User: The target is Group-specific protein.

Target sequence: MRLEYRLNDEAKQYPALWNYADISVSEAVARMTCEYFIKEGDTYVVTATAMDPDRTAVLYVQKETFFDDPSEPTYSHIGFEIRELQGADSILIESKDVWNHEEILSSLHSDILYIQRNGMPMEFTLDSREIDEDRKCYVYYGKFTGEHR

Starting binder: MKPKEIFNLKRAIRRIVKENPGASLEEVLEILEEEFEGFEEFVERMGEEEFEEIFREVYRQTQAMIELKR

The two are predicted to dock like this:
Amino acid sequence: MRLEYRLNDEAKQYPALWNYADISVSEAVARMTCEYFIKEGDTYVVTATAMDPDRTAVLYVQKETFFDDPSEPTYSHIGFEIRELQGADSILIESKDVWNHEEILSSLHSDILYIQRNGMPMEFTLDSREIDEDRKCYVYYGKFTGEHR
Amino acid sequence: MKPKEIFNLKRAIRRIVKENPGASLEEVLEILEEEFEGFEEFVERMGEEEFEEIFREVYRQTQAMIELKR
């Protein structure tokens, strides 16, 4: 299917910044869940999503503060990171490199994950999600609640 | 101040506003002060004037995005 990122700028009639002519439905769904999008060193906030009549997924974005962190890991296929927010900082809790988007869709759409810590499944609540194209990964940001199952 | 740190502040503000769409600017600030670890030290490093500019702008932008989806 087709997917477009458009600048949320009515005065410029929402110009397309990037388009992807042939992506899987799973990739489109994964991207549409992410509040943030990183490409070419720029970060964008997704303000709205839509489906055009021709089955084009459209993500409207606003440009955010430039972010450059070249020390972050890059993935070969599809990275999936879980990161804990600690005020202004974020800490990598776990990561994996998967073969297809289907492997991460349920996690991306979940408000709560259970993450093994010291042999216990600890409750981790969603803050936000992002796709970082520069690192080939999706990031699930959240916080531990202190509860376990 | 690192750009990532400023972005993580903005991320926190956006989440709080989205989770509390009827909350006033002052109510959102109270929640942020409680939930953002090291808030006072971070605001001292950034400067109160710069923080207030960022906070008000992100609050306004996020409220506008919520209104457009309704």

Reply: All structures and outcomes here are computed predictions, untested by experiment.

User: Would you expect F to I at position 7 to loosen the binder's hold?

Reply: Yes, the predicted hold loosens, so the starting binder remains the parent sequence. F7, in the first helix, rests against target Y36 and T43, whereas isoleucine touches target F67 instead. The smaller, branched side chain probably cannot cover the same surface.

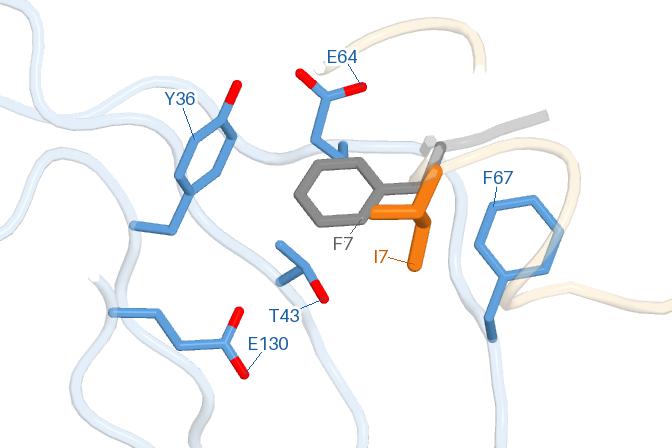
F to I at position 7, with the old side chain gray, the new one orange and target residues, including Y36, T43 and F67, blue. These views use one predicted model apiece and draw its polar contacts as dashes; the text goes by what most predictions agree on, which may be fewer bonds.

User: Does R to Q at position 11 lose or gain affinity relative to the parent sequence?

Reply: It loses much of its predicted affinity and is dropped. R11 lies against target Y36, L85, D127 and Y141, hydrogen-bonds to S128 and forms a salt bridge with E130. The variant cannot be placed reliably. Glutamine may be too short and polar to replace arginine's packing.

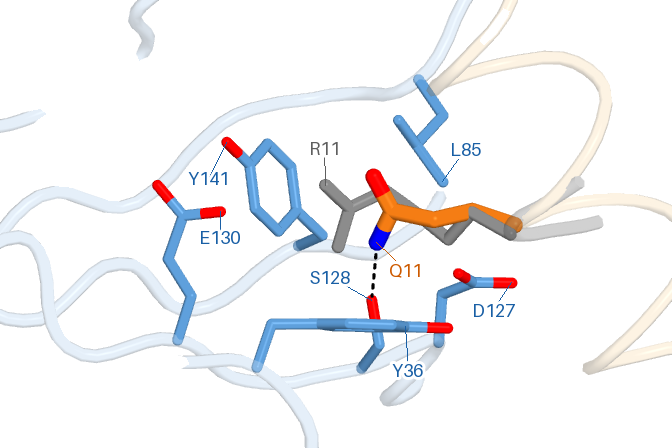
R to Q at position 11, beside target Y36, E130 and Y141.

User: Tell me whether affinity rises or falls with K to L at position 10, R to Q at position 15 and E to L at position 37.

Reply: Predicted affinity rises greatly, and this becomes the parent sequence. Position 10 trades a salt bridge with target E64 for nonpolar contact with F66. Position 15 still touches target D127, losing that salt bridge but also a possible repulsion from K143. Loop position 37 stays against target Q86 but loses its hydrogen bond to the G87 backbone. Hydrophobic packing may help, though no single mutation can be credited.

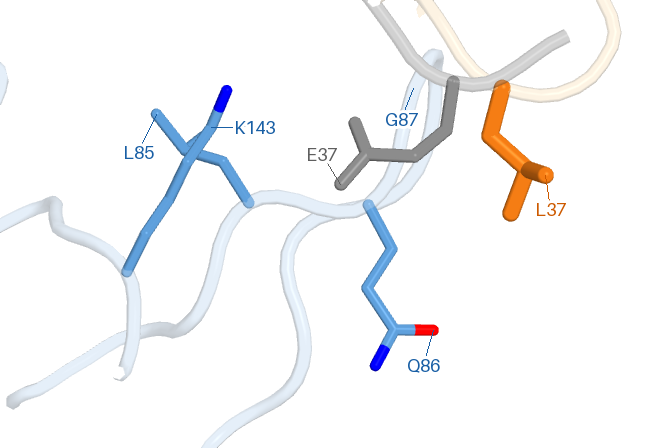
E to L at position 37, beside target Q86 and G87.

User: Would K to I at position 4, N to F at position 8 and Q to R at position 15 loosen the hold?

Reply: Yes, the modelled hold is far looser, and none is kept. In the parent sequence, K4 pairs with target D69, N8 hydrogen-bonds to the target's A88 backbone, and Q15 touches target D127. The variant has no dependable placement, so lost polar contacts are only a possible cause.

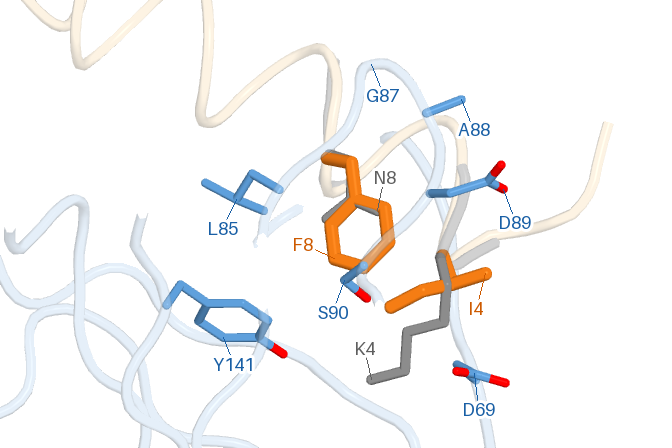
K to I at position 4 and N to F at position 8, overlaid on the parent's pose near target D69 and A88.

User: Does R to M at position 11 lose or gain affinity?

Reply: It gains a great deal of predicted affinity and becomes the parent sequence. Methionine gives up arginine's bonds to target S128 and E130 and settles against Y36 and Y141. Binder N8 also gains hydrogen bonds to target S90 and the G87 and D89 backbone. A flexible, nonpolar chain seems to suit these tyrosines better than arginine or glutamine does.

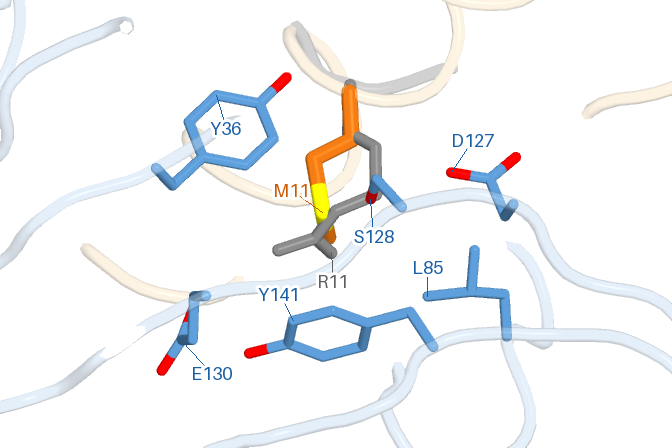
R to M at position 11, beside target Y36, E130 and Y141.

User: Tell me how affinity responds to R to K at position 14, L to F at position 37 and V to A at position 58.

Reply: Computed affinity falls sharply, so the parent sequence stays. Lysine keeps the salt bridge with target E64 but loses arginine's hydrogen bond to Y36 and its packing against Y36 and V45. Binder F37 only grazes the target around Q86, and A58 loses a faint contact with target F66. Losing arginine's broad, flat tip may matter, but the effects cannot be separated.

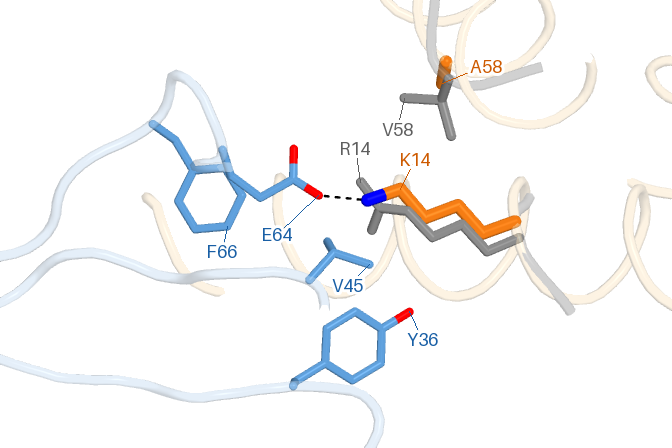
R to K at position 14 and V to A at position 58, with target Y36, V45, E64 and F66.

User: Would you expect K to Y at position 69 to loosen the hold?

Reply: No, the predicted hold is about the same, and the mutation is not kept. Near the end of the fourth helix, lysine brushes target T47, while tyrosine lies against T47 and A48. Extra contact here apparently adds little.

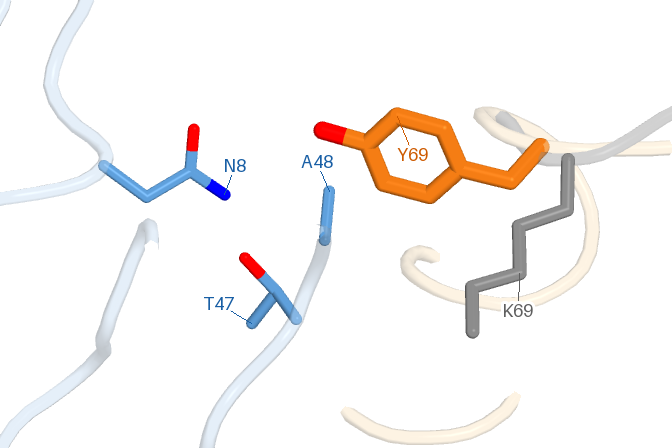
K to Y at position 69, near the target's N8, T47 and A48.

User: Does L to A at position 10 lose or gain affinity against the parent sequence?

Reply: It is predicted to lose heavily, so leucine stays. L10 now sits against target F67, and alanine seems too short to make any lasting contact. Binder K4 also loses its salt bridge with target D69, and binder N8 loses hydrogen bonds to the target backbone.

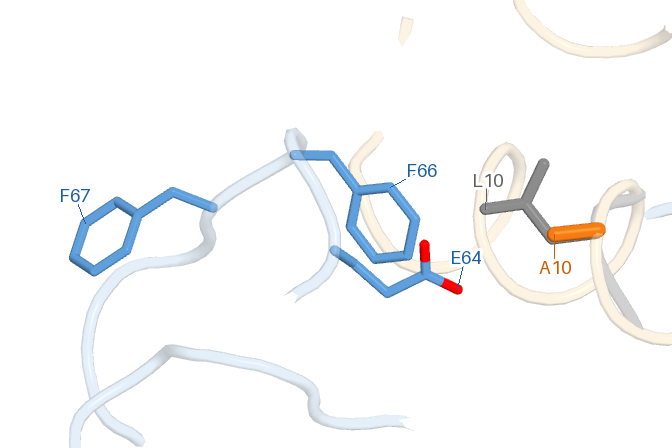
L to A at position 10, near target E64, F66 and F67.

User: Tell me whether M to F at position 11 gains or loses affinity.

Reply: Expected affinity drops steeply, so methionine stays. M11 fits against target Y36 and Y141, but the variant finds no convincing binding position. Being nonpolar is apparently not enough, and a rigid ring may be too bulky here.

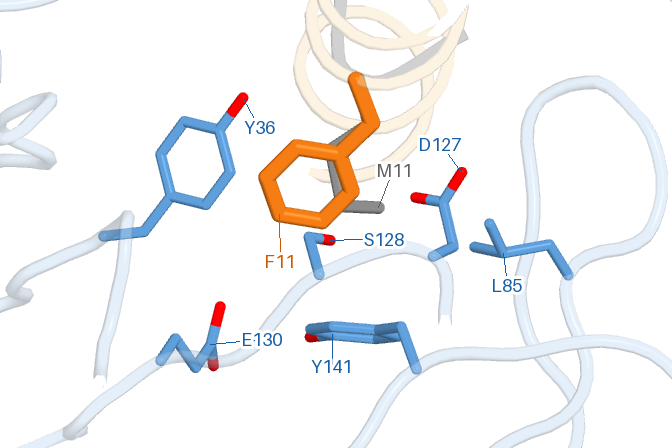
M to F at position 11, beside target Y36, L85 and Y141.

User: Would P to R at position 3 loosen the hold?

Reply: Yes, the computed hold loosens greatly, and proline stays. At the start of the first helix, P3 nestles against target F67, D68 and D69. Arginine keeps only F67, despite the acidic residues nearby. Binder F7 and L10 also lose target F67, and binder K4 loses its salt bridge, suggesting that compact proline helps seat the helix.

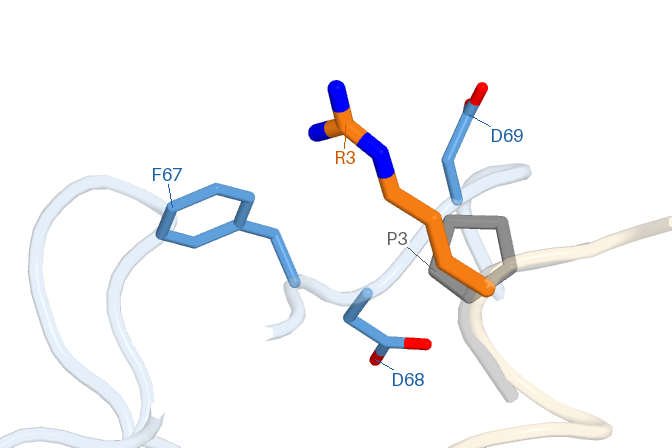
P to R at position 3, beside target F67, D68 and D69.

User: Is affinity lost or gained with F to S at position 7?

Reply: Much predicted affinity is lost, and the variant is dropped. F7 touches target Y36, T43 and F67, while small, polar serine makes no stable contact, probably leaving that patch uncovered. Binder K4 switches from target D69 to E130 and Y141.

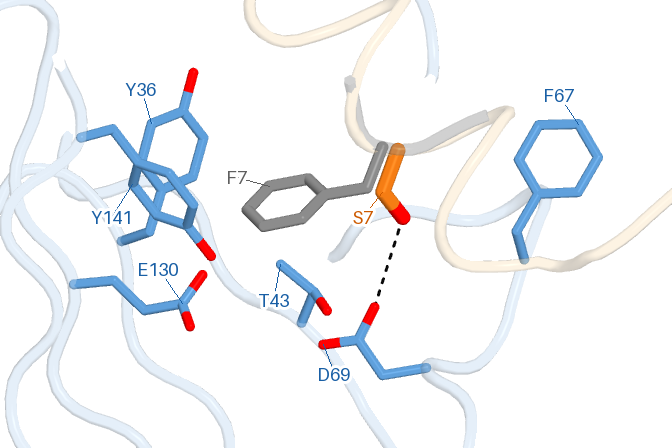
F to S at position 7, near target Y36, T43 and F67.

User: Tell me whether L to Y at position 37 gains or loses affinity.

Reply: Neither; modelled affinity is essentially unchanged, and leucine stays. Both side chains lean on target Q86, so the ring and hydroxyl seem to offer nothing extra.

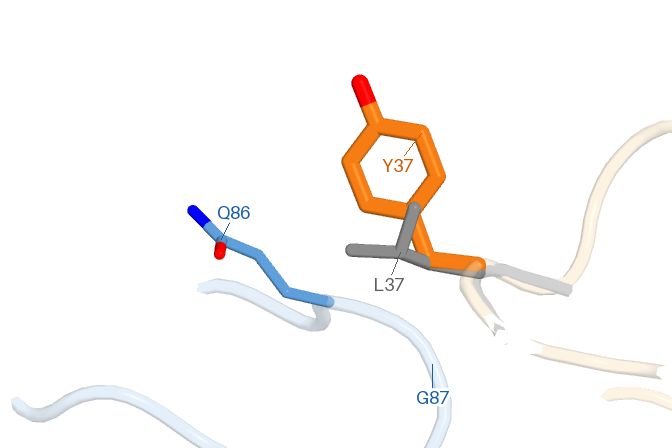
L to Y at position 37, beside target Q86 and G87.

User: Would you expect Q to E at position 61 to loosen the hold?

Reply: Yes, it is predicted to loosen, so glutamine stays. Either residue in the fourth helix only skims target Q62, so local contacts do not explain the result. Farther away, binder P3 and K4 lose target D69, and binder I6 shifts from target F67 to F66.

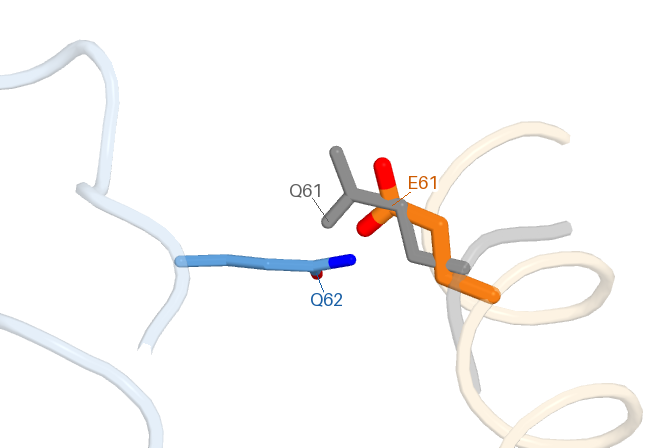
Q to E at position 61, near target Q62.

User: Does combining P to V at position 3, L to F at position 37 and I to Y at position 54 lose or gain affinity?

Reply: The prediction is a large loss, and none is carried forward. The original residues meet the target at F67 to D69, Q86 and F66, respectively. The variant's placement is uncertain. Replacing proline may unseat the first helix, but the other mutations could also contribute.

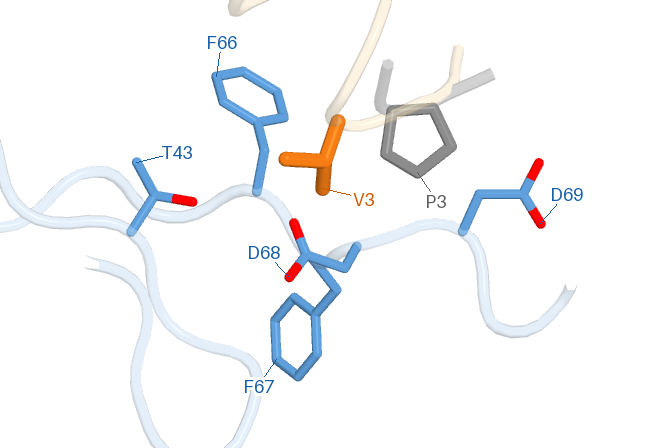
P to V at position 3, near target F67, D68 and D69.

User: Tell me whether affinity rises or falls with P to L at position 3, R to N at position 14 and E to N at position 57.

Reply: Computed affinity falls far, and the parent sequence stays. The mutations remove the proline against target F67 to D69, the arginine bonded to target Y36 and E64, and the glutamate against target F66. Without a reliable structure of the complex, the cause is unclear.

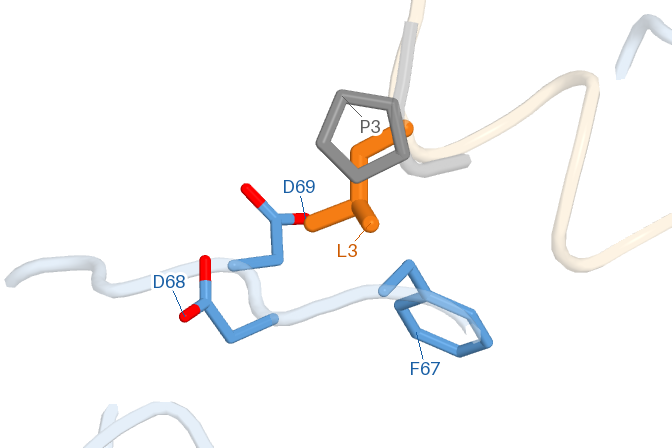
P to L at position 3, overlaid on the parent's pose near target F67, D68 and D69.

User: Would F to E at position 7 loosen the hold?

Reply: Yes, the predicted hold is far weaker, so phenylalanine stays. Its ring covers target Y36, T43 and F67, whereas the variant has no trustworthy placement. Burying a negative charge on this largely aromatic patch is probably costly.

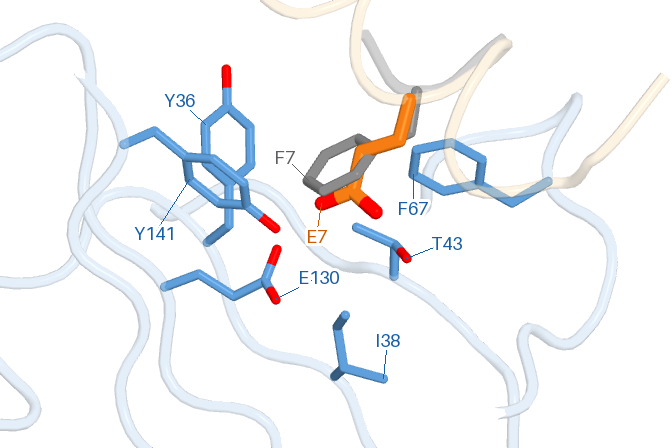
F to E at position 7, near target Y36, T43, F67 and E130.

User: Does F to I at position 7 lose or gain affinity in the current parent sequence?

Reply: It loses a great deal of predicted affinity and is dropped. Isoleucine keeps target T43 but loses Y36 and F67, while binder P3 and K4 lose target D69. The penalty is larger than in the starting binder, perhaps because the ring now spans both aromatic residues.

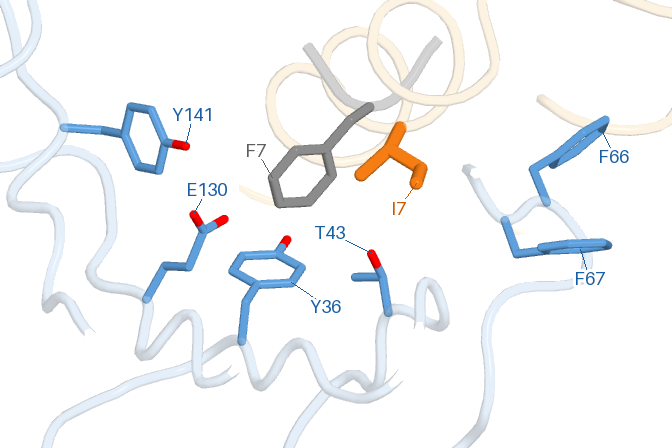
F to I at position 7, near target Y36, T43, F66 and F67.

User: Which design is best overall?

Reply: It carries K to L at position 10, R to M at position 11, R to Q at position 15 and E to L at position 37. It is predicted to bind far better than the start, with a confidently modelled interface.

Final sequence: MKPKEIFNLLMAIRQIVKENPGASLEEVLEILEEEFLGFEEFVERMGEEEFEEIFREVYRQTQAMIELKR

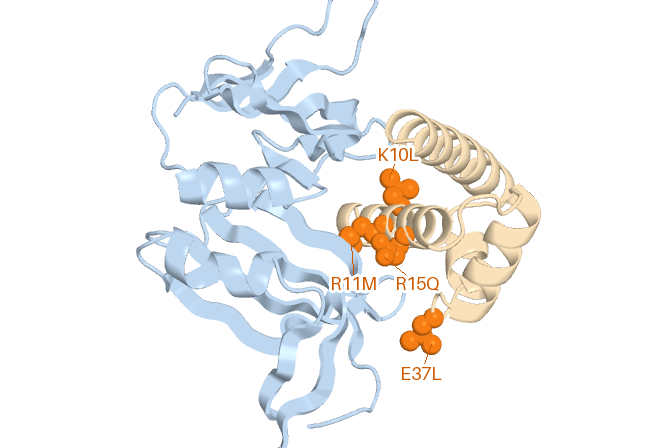
The whole final complex, with the target pale blue, the binder pale orange and side chains that differ from the start as orange spheres.

User: What does this target want from a binder?

Reply: The predictions favor a first helix that lays well-fitted nonpolar side chains against target Y36, F67 and Y141. On the binder, that means compact P3, an aromatic ring at F7, leucine's reach at L10 and flexible M11. Polar contacts surround them: binder K4 pairs with target D69, binder N8 hydrogen-bonds along target G87 to S90, and binder R14 engages target Y36 and E64. Support for these is less direct, since they change only alongside other mutations.

Binder position 37 accepts leucine or tyrosine, and position 69 lysine or tyrosine. The predictions argue against arginine at position 3, smaller or polar residues at 7, alanine at 10, glutamine or a bulky ring at 11, and glutamate at 61.